# Fitting a helical minibinder to UPF0251 protein DRH17_11965

The binding site on the bacterial UPF0251 protein DRH17_11965 mixes aromatic and aliphatic side chains with charged ones. A binder must cover the nonpolar surface without stranding those charges away from water or a partner. All structures and outcomes described here were computed, and none was measured.

Target sequence: MVRPQKSRLVKIDPQINYFKPRGVPMIDLEQVQLTVDELEALRLADFLGMSHEEAGKQMGVSRATFGRIIEQARKTVADALIHGKAISVDGGNYKRVDPTANRPFLCDHCQCRWEEPPGTGRPQKCPSCSHQEFHRVGEKG

Starting binder, 69 residues: QYEILRRRERRAESMIRAYRRMLRDLERELRQLPPGSEEAIETEIWIIFVYALLRMAQRRLRRARAAMQ

The predicted pose of the binder on its target:
Amino acid sequence: MVRPQKSRLVKIDPQINYFKPRGVPMIDLEQVQLTVDELEALRLADFLGMSHEEAGKQMGVSRATFGRIIEQARKTVADALIHGKAISVDGGNYKRVDPTANRPFLCDHCQCRWEEPPGTGRPQKCPSCSHQEFHRVGEKG
Amino acid sequence: QYEILRRRERRAESMIRAYRRMLRDLERELRQLPPGSEEAIETEIWIIFVYALLRMAQRRLRRARAAMQ
Repeated sequence: MVRPQKSRLVKIDPQINYFKPRGVPMIDLEQVQLTVDELEALRLADFLGMSHEEAGKQMGVSRATFGRIIEQARKTVADALIHGKAISVDGGNYKRVDPTANRPFLCDHCQCRWEEPPGTGRPQKCPSCSHQEFHRVGEKG
Repeated sequence: QYEILRRRERRAESMIRAYRRMLRDLERELRQLPPGSEEAIETEIWIIFVYALLRMAQRRLRRARAAMQ
């Protein structure tokens, strides 16, 4: 029984998709493939420091699925950087989301809705009533 | 067993120092580049790659120290 792989939600846009180590002649240059969802996983877990549960929610996958993605991504990058291989960023089953989209929140106390810019972290309190009982409104799909 | 674990600890510490140095240099370079330029985007992704190695070395260090206790 084979299930279709779910598309992973990514914010990163790798306009630059080939990363060559310095000092390796082109004739000897091996390469590895890092998929776009694998790059996103590295960004969320290793660069931004998110837990696998938090990162999985952002990518629309389970914690267990995120764990498999990040494990493979780390192996691929380590192979390339340690052994002097190029990294080609391409492929993967993903859908890109707008990285500049604001994050919507809903206060559980007063039902106020507001948005925060990306990258600003969790708000400390609701801007209307100052209570701390609020949540991010999730993305659908 | 203990001597192997001590060698792993020292290697991880050395790699952590090297990766932190690389990150400082890359982050300095990024601050000097126009935001959104191709060079800035490439540098941001290199920073992501080096963070992956740093976290791997940090995990190896924690495991080696735990195993020696």

The starting design met the target mainly through its second helix, where all mutations lay unless noted. Each trial mutated the parent, the best binder up to that point, and was compared with it.

## Trial 1: E38→M and W46→M

E38 rested against target I16, and W46 against target F19, K20 and L81. When both became methionine, predicted binding was far weaker than the parent's, and no reliable pose emerged. A flexible methionine probably could not replace the broad indole face, although E38→M may have contributed.

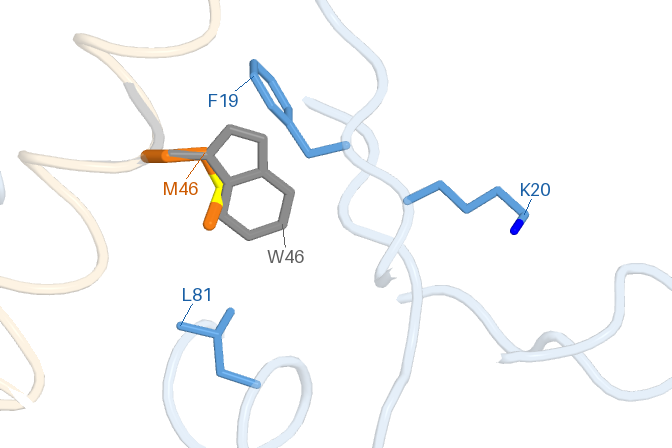
W46→M overlaid on the parent's pose near target F19, K20 and L81, with the old side chain gray, the new one orange and target residues blue. Here and below, any dashes link polar atoms that lie close in one sampled model; only those that persist from model to model count as bonds in the text.

## Trial 2: F49→Y and Y51→R

F49 lay among target F19, L34, V77 and I87, while Y51 met target F47. Together, the mutations were a large setback for predicted binding, leaving the placement uncertain. Both added polarity against nonpolar partners, a plausible cost.

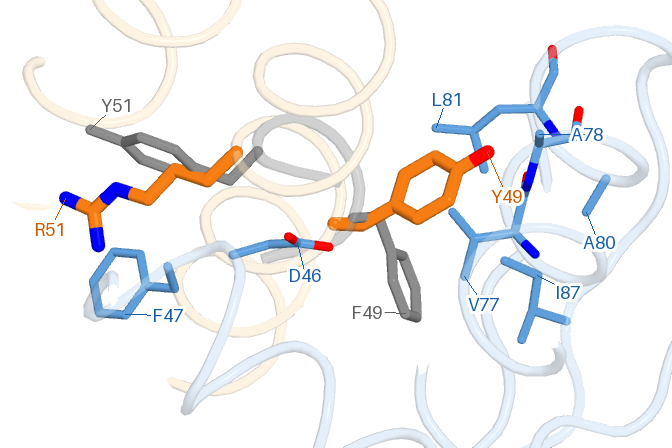
F49→Y and Y51→R overlaid on the parent's pose near target F47, V77, L81 and I87.

## Trial 3: Y51→F and M56→I

Y51 leaned on target F47, and M56 on target R74 and A78. Modelled engagement of the target fell sharply, with no dependable pose. Since phenylalanine kept the ring at 51, the likelier cause was isoleucine, which is shorter than methionine and branches near the backbone.

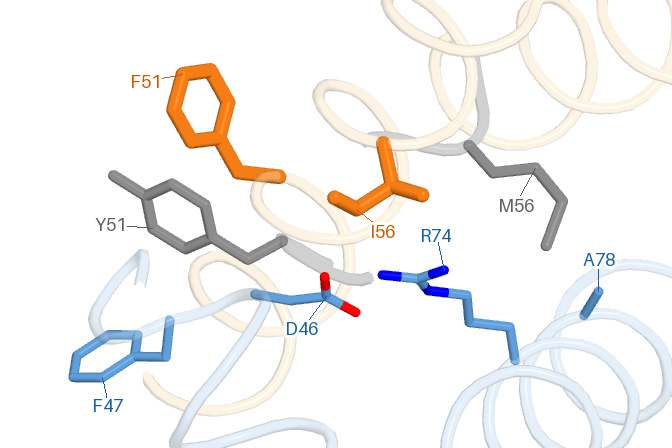
Y51→F and M56→I with target D46, F47, R74 and A78.

## Trial 4: A52→F and R59→P

A52 only grazed target L42, D46 and V77, and R59 lay against the like-charged target R74. This variant was predicted to bind much more weakly than the parent and could not be placed reliably. Phenylalanine may have crowded the interface, while proline, lacking an amide hydrogen, may have disrupted the helix.

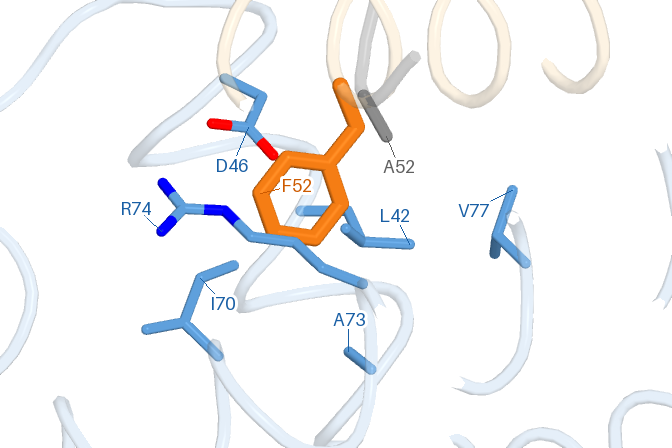
A52→F overlaid on the parent's pose near target L42, D46, R74 and V77.

## Trial 5: F49→D and M56→I

F49 occupied the hydrophobic pocket around target F19 and V77, and M56 reached target R74 and A78. The pair was a severe setback for computed binding and gave no trustworthy pose. Burying a carboxylate would be costly, but M56→I had also appeared in trial 3, so either could have been responsible.

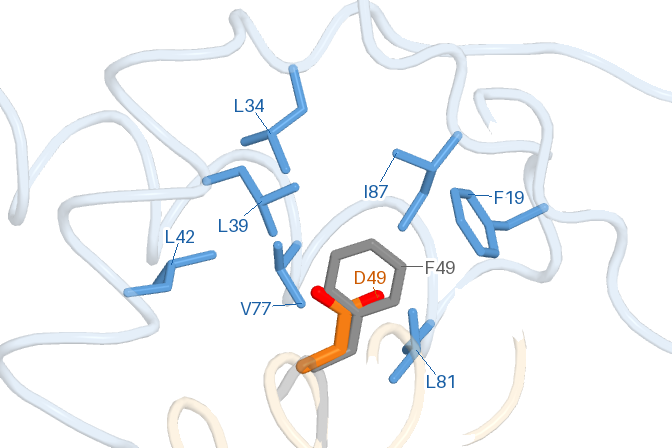
F49→D overlaid on the parent's pose among target F19, L34, V77 and I87.

## Trial 6: A52→R and R59→Y

A52 sat lightly against target L42, D46 and V77, and R59 adjoined target R74. Predicted engagement waned greatly, and the binder's position was unresolved. Any benefit from removing the like charge at 59 was apparently outweighed, perhaps because arginine did not fit at 52.

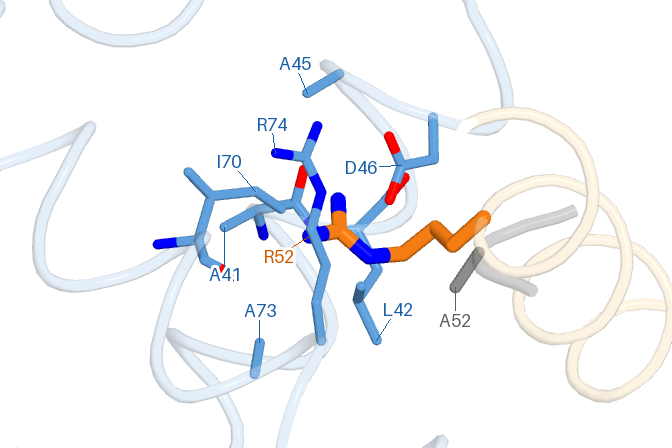
A52→R overlaid on the parent's pose near target L42, D46, I70 and R74.

## Trial 7: R55→N and A64→I

R55 rested on target D46 and hydrogen-bonded to its backbone, whereas A64 had no lasting target contact. The variant's predicted binding was stronger than the parent's, and both mutations were carried forward.

N55 kept the backbone hydrogen bond and formed another to D46 itself. Binder A52 now pressed against that aspartate, and binder F49 gained target L42. The compact amide may have let the helix sit more snugly. I64 made no steady target contact, but an indirect contribution could not be excluded.

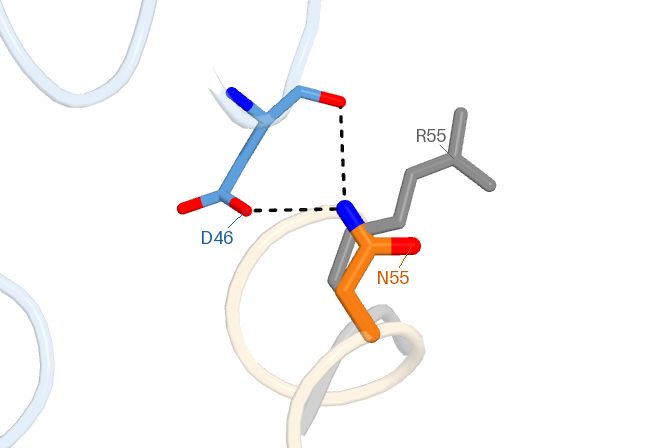
R55→N beside target D46.

## Trial 8: I47→H and F49→M

In the new parent, I47 touched target F47, and F49 contacted target F19, L34, L42, V77 and I87. These mutations set predicted binding back heavily and yielded no convincing pose. Histidine made a nonpolar contact more polar, and methionine, though hydrophobic, may not have filled the pocket as a ring did.

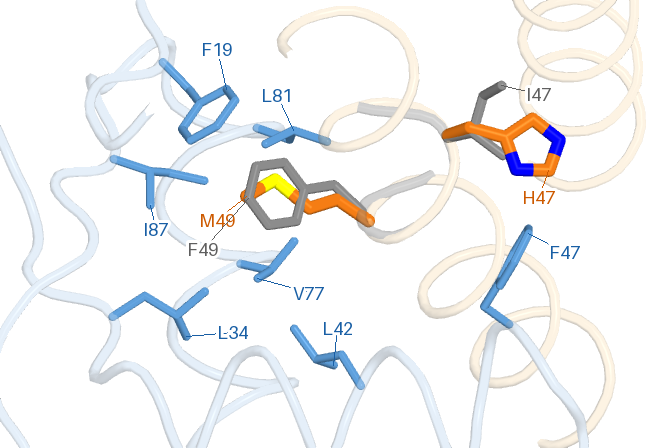
I47→H and F49→M overlaid on the parent's pose near target F19, L42, F47 and V77.

## Trial 9: F49→S and Y51→T

F49 filled the pocket beside target L42 and V77, and Y51 bordered target F47. Computed engagement dropped steeply, without a settled pose. Two small hydroxyl-bearing residues presumably left uncovered much of the surface that the rings had buried.

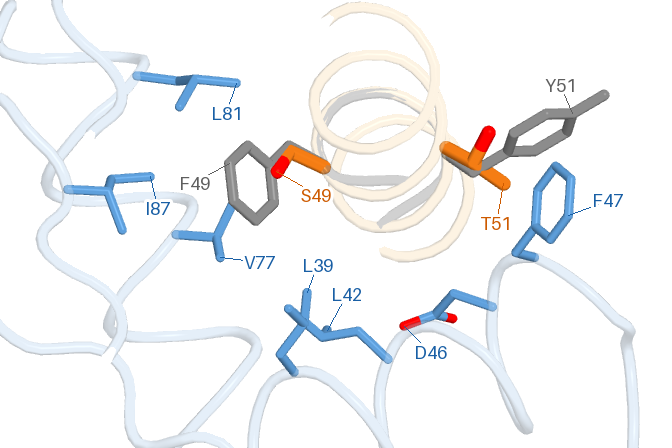
F49→S and Y51→T overlaid on the parent's pose near target L42, F47, V77 and I87.

## Trial 10: Y19→F and F49→A

Binder Y19, on the first helix, brushed target I82, while F49 sat in its hydrophobic pocket. Binding was predicted to be far weaker than the parent's, and the pose was uncertain. Y19→F removed only a peripheral hydroxyl, so emptying the pocket was the more probable cause.

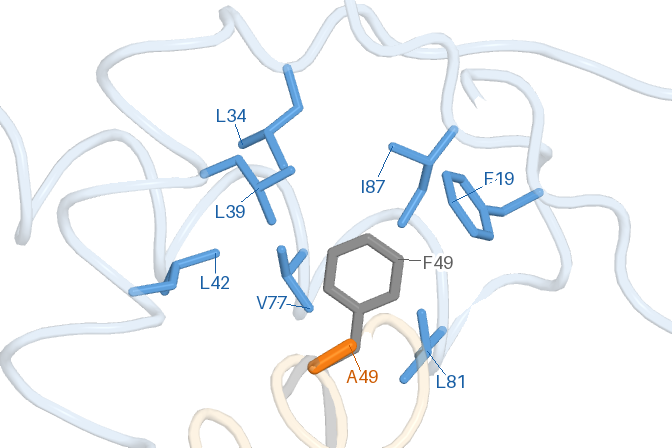
F49→A overlaid on the parent's pose among target F19, L34, L42, V77 and I87.

## Trial 11: I41→V and A52→L

I41 lay against target Q15 and I16, and A52 against target D46. The combination was a major setback for modelled binding, with no reliable placement. Valine shortened a contact, but leucine, like phenylalanine and arginine before it, may simply have been too large for position 52.

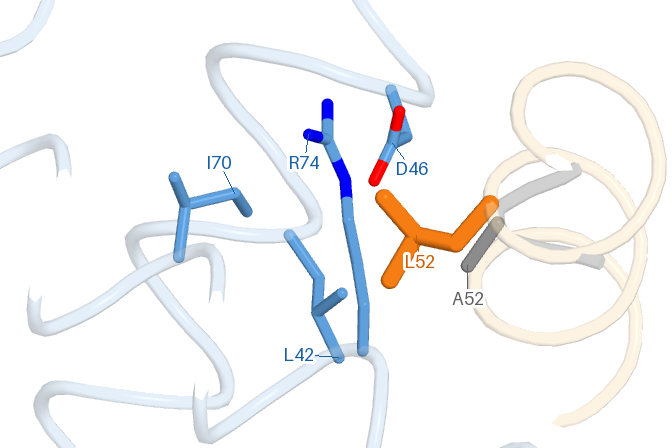
A52→L overlaid on the parent's pose near target L42, D46, I70 and R74.

## Trial 12: I45→T and I47→F

I45 contacted target F19 and L39, and I47 contacted target F47. Predicted engagement declined drastically, and no pose could be trusted. Threonine may have placed a hydroxyl against nonpolar surface, or the ring at 47 may have fitted poorly.

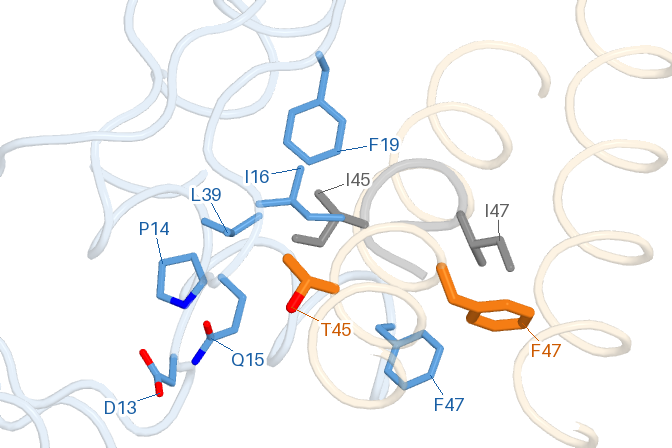
I45→T and I47→F with target residues including I16, F19, L39 and F47.

## Trial 13: E38→M and W46→L

E38 adjoined target I16, and W46 spanned target F19, K20 and L81. The variant was expected to bind far more weakly than the parent. M38 preserved the I16 contact, but L46 merely skimmed target F19 and lost K20 and L81. This pointed to a need for tryptophan's breadth, although both replacements of W46 were paired with E38→M.

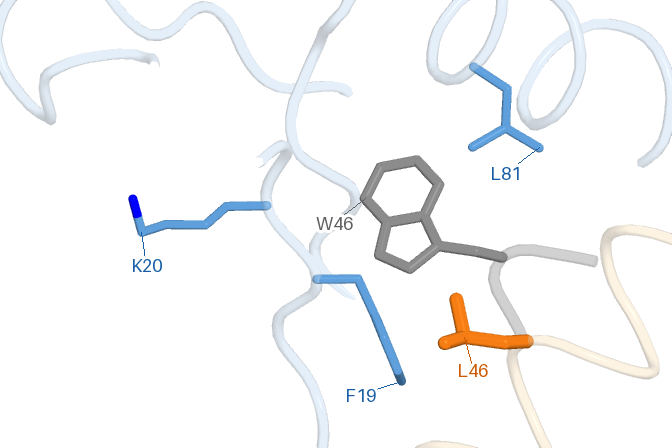
W46→L with target F19, K20 and L81.

## Trial 14: V50→L and M56→F

V50 made slight contact with target L81, and M56 lay along target R74 and A78. Enlarging both was a large setback for predicted binding and left no dependable pose. Taken with the M56→I trials, this suggested that position 56 suited a slender, unbranched chain, though crowding at 50 was also possible.

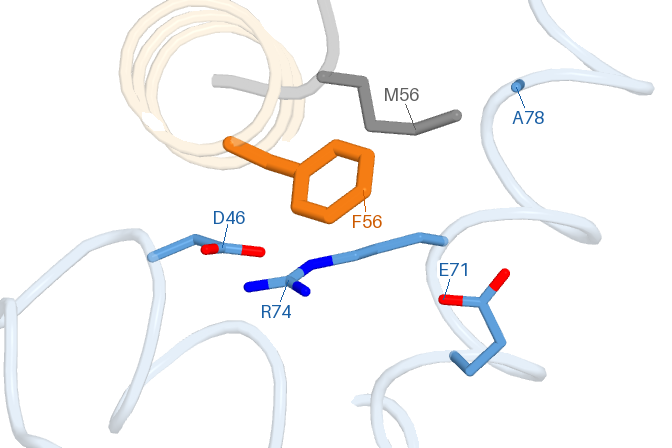
M56→F with target D46, E71, R74 and A78.

## Trial 15: E42→H and Y51→R

E42 rested on target I16 and F19, and Y51 on target F47. Modelled engagement waned severely, with the placement again in doubt. Arginine may have suited the nonpolar contact at 51 poorly, as suspected in trial 2, but the effect of histidine could not be separated.

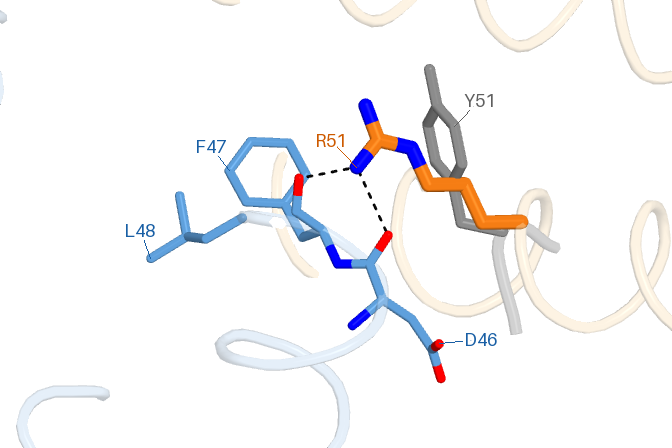
Y51→R with target D46, F47 and L48.

## Trial 16: Y51→M and L53→A

Y51 met target F47, while L53 contacted target V77, A78 and L81. This variant's predicted binding was stronger than the parent's, and both mutations were kept.

M51 retained the contact with target F47, so a ring was not required there. A53 only grazed target L81, and binder I41 lost target Q15. The contacts did not explain the gain, which could have come from either mutation.

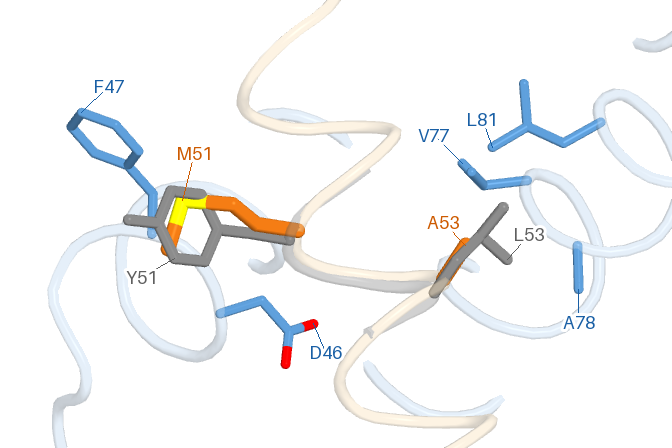
Y51→M and L53→A with target D46, F47, V77, A78 and L81.

## The resulting design

The best design came from trial 16 and carried Y51→M, L53→A, R55→N and A64→I. Its predicted binding was far better than that of the starting design, and its interface was modelled with confidence.

Final sequence: QYEILRRRERRAESMIRAYRRMLRDLERELRQLPPGSEEAIETEIWIIFVMAALNMAQRRLRRIRAAMQ

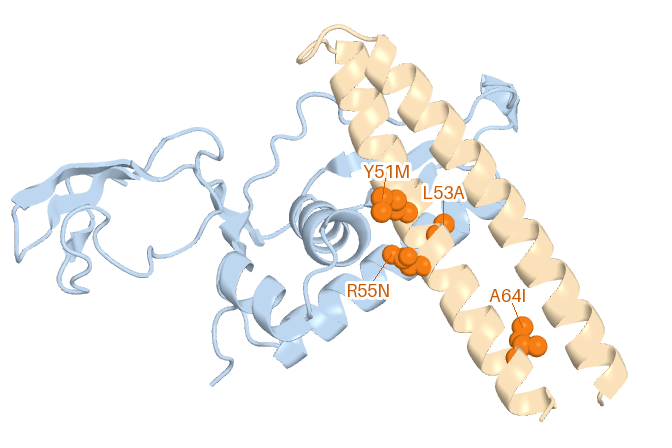
The final complex, with the target pale blue, the binder pale orange and side chains that differ from the start as orange spheres.

## What the target wants from a binder

The predictions favored a largely hydrophobic helical face built around binder F49, which sat among target F19, L34, L39, L42, V77 and I87. Binder I45 and W46 flanked target F19, with W46 also reaching target K20. Binder I47, I48 and M51 covered target F47, and E38, I41 and E42 lay along target I16. From the first helix, M15 met target I82 and E29 formed a salt bridge with target R22, though neither was varied.

Near target D46, the models preferred compact residues: alanine at binder position 52 and a hydrogen-bonding asparagine at 55. Alanine also served at 53, and unbranched methionine at 56 suited target R74 and A78. Binder R59 remained near the like charge of target R74, and its replacements were tested only alongside bulkier residues at 52.

The predictions argued against replacing F49, shrinking W46, enlarging A52, putting a branched or aromatic residue at 56, or introducing polar groups at 45, 47 or 51. Because every trial changed two positions, these preferences remained inferences, best supported where several different replacements agreed.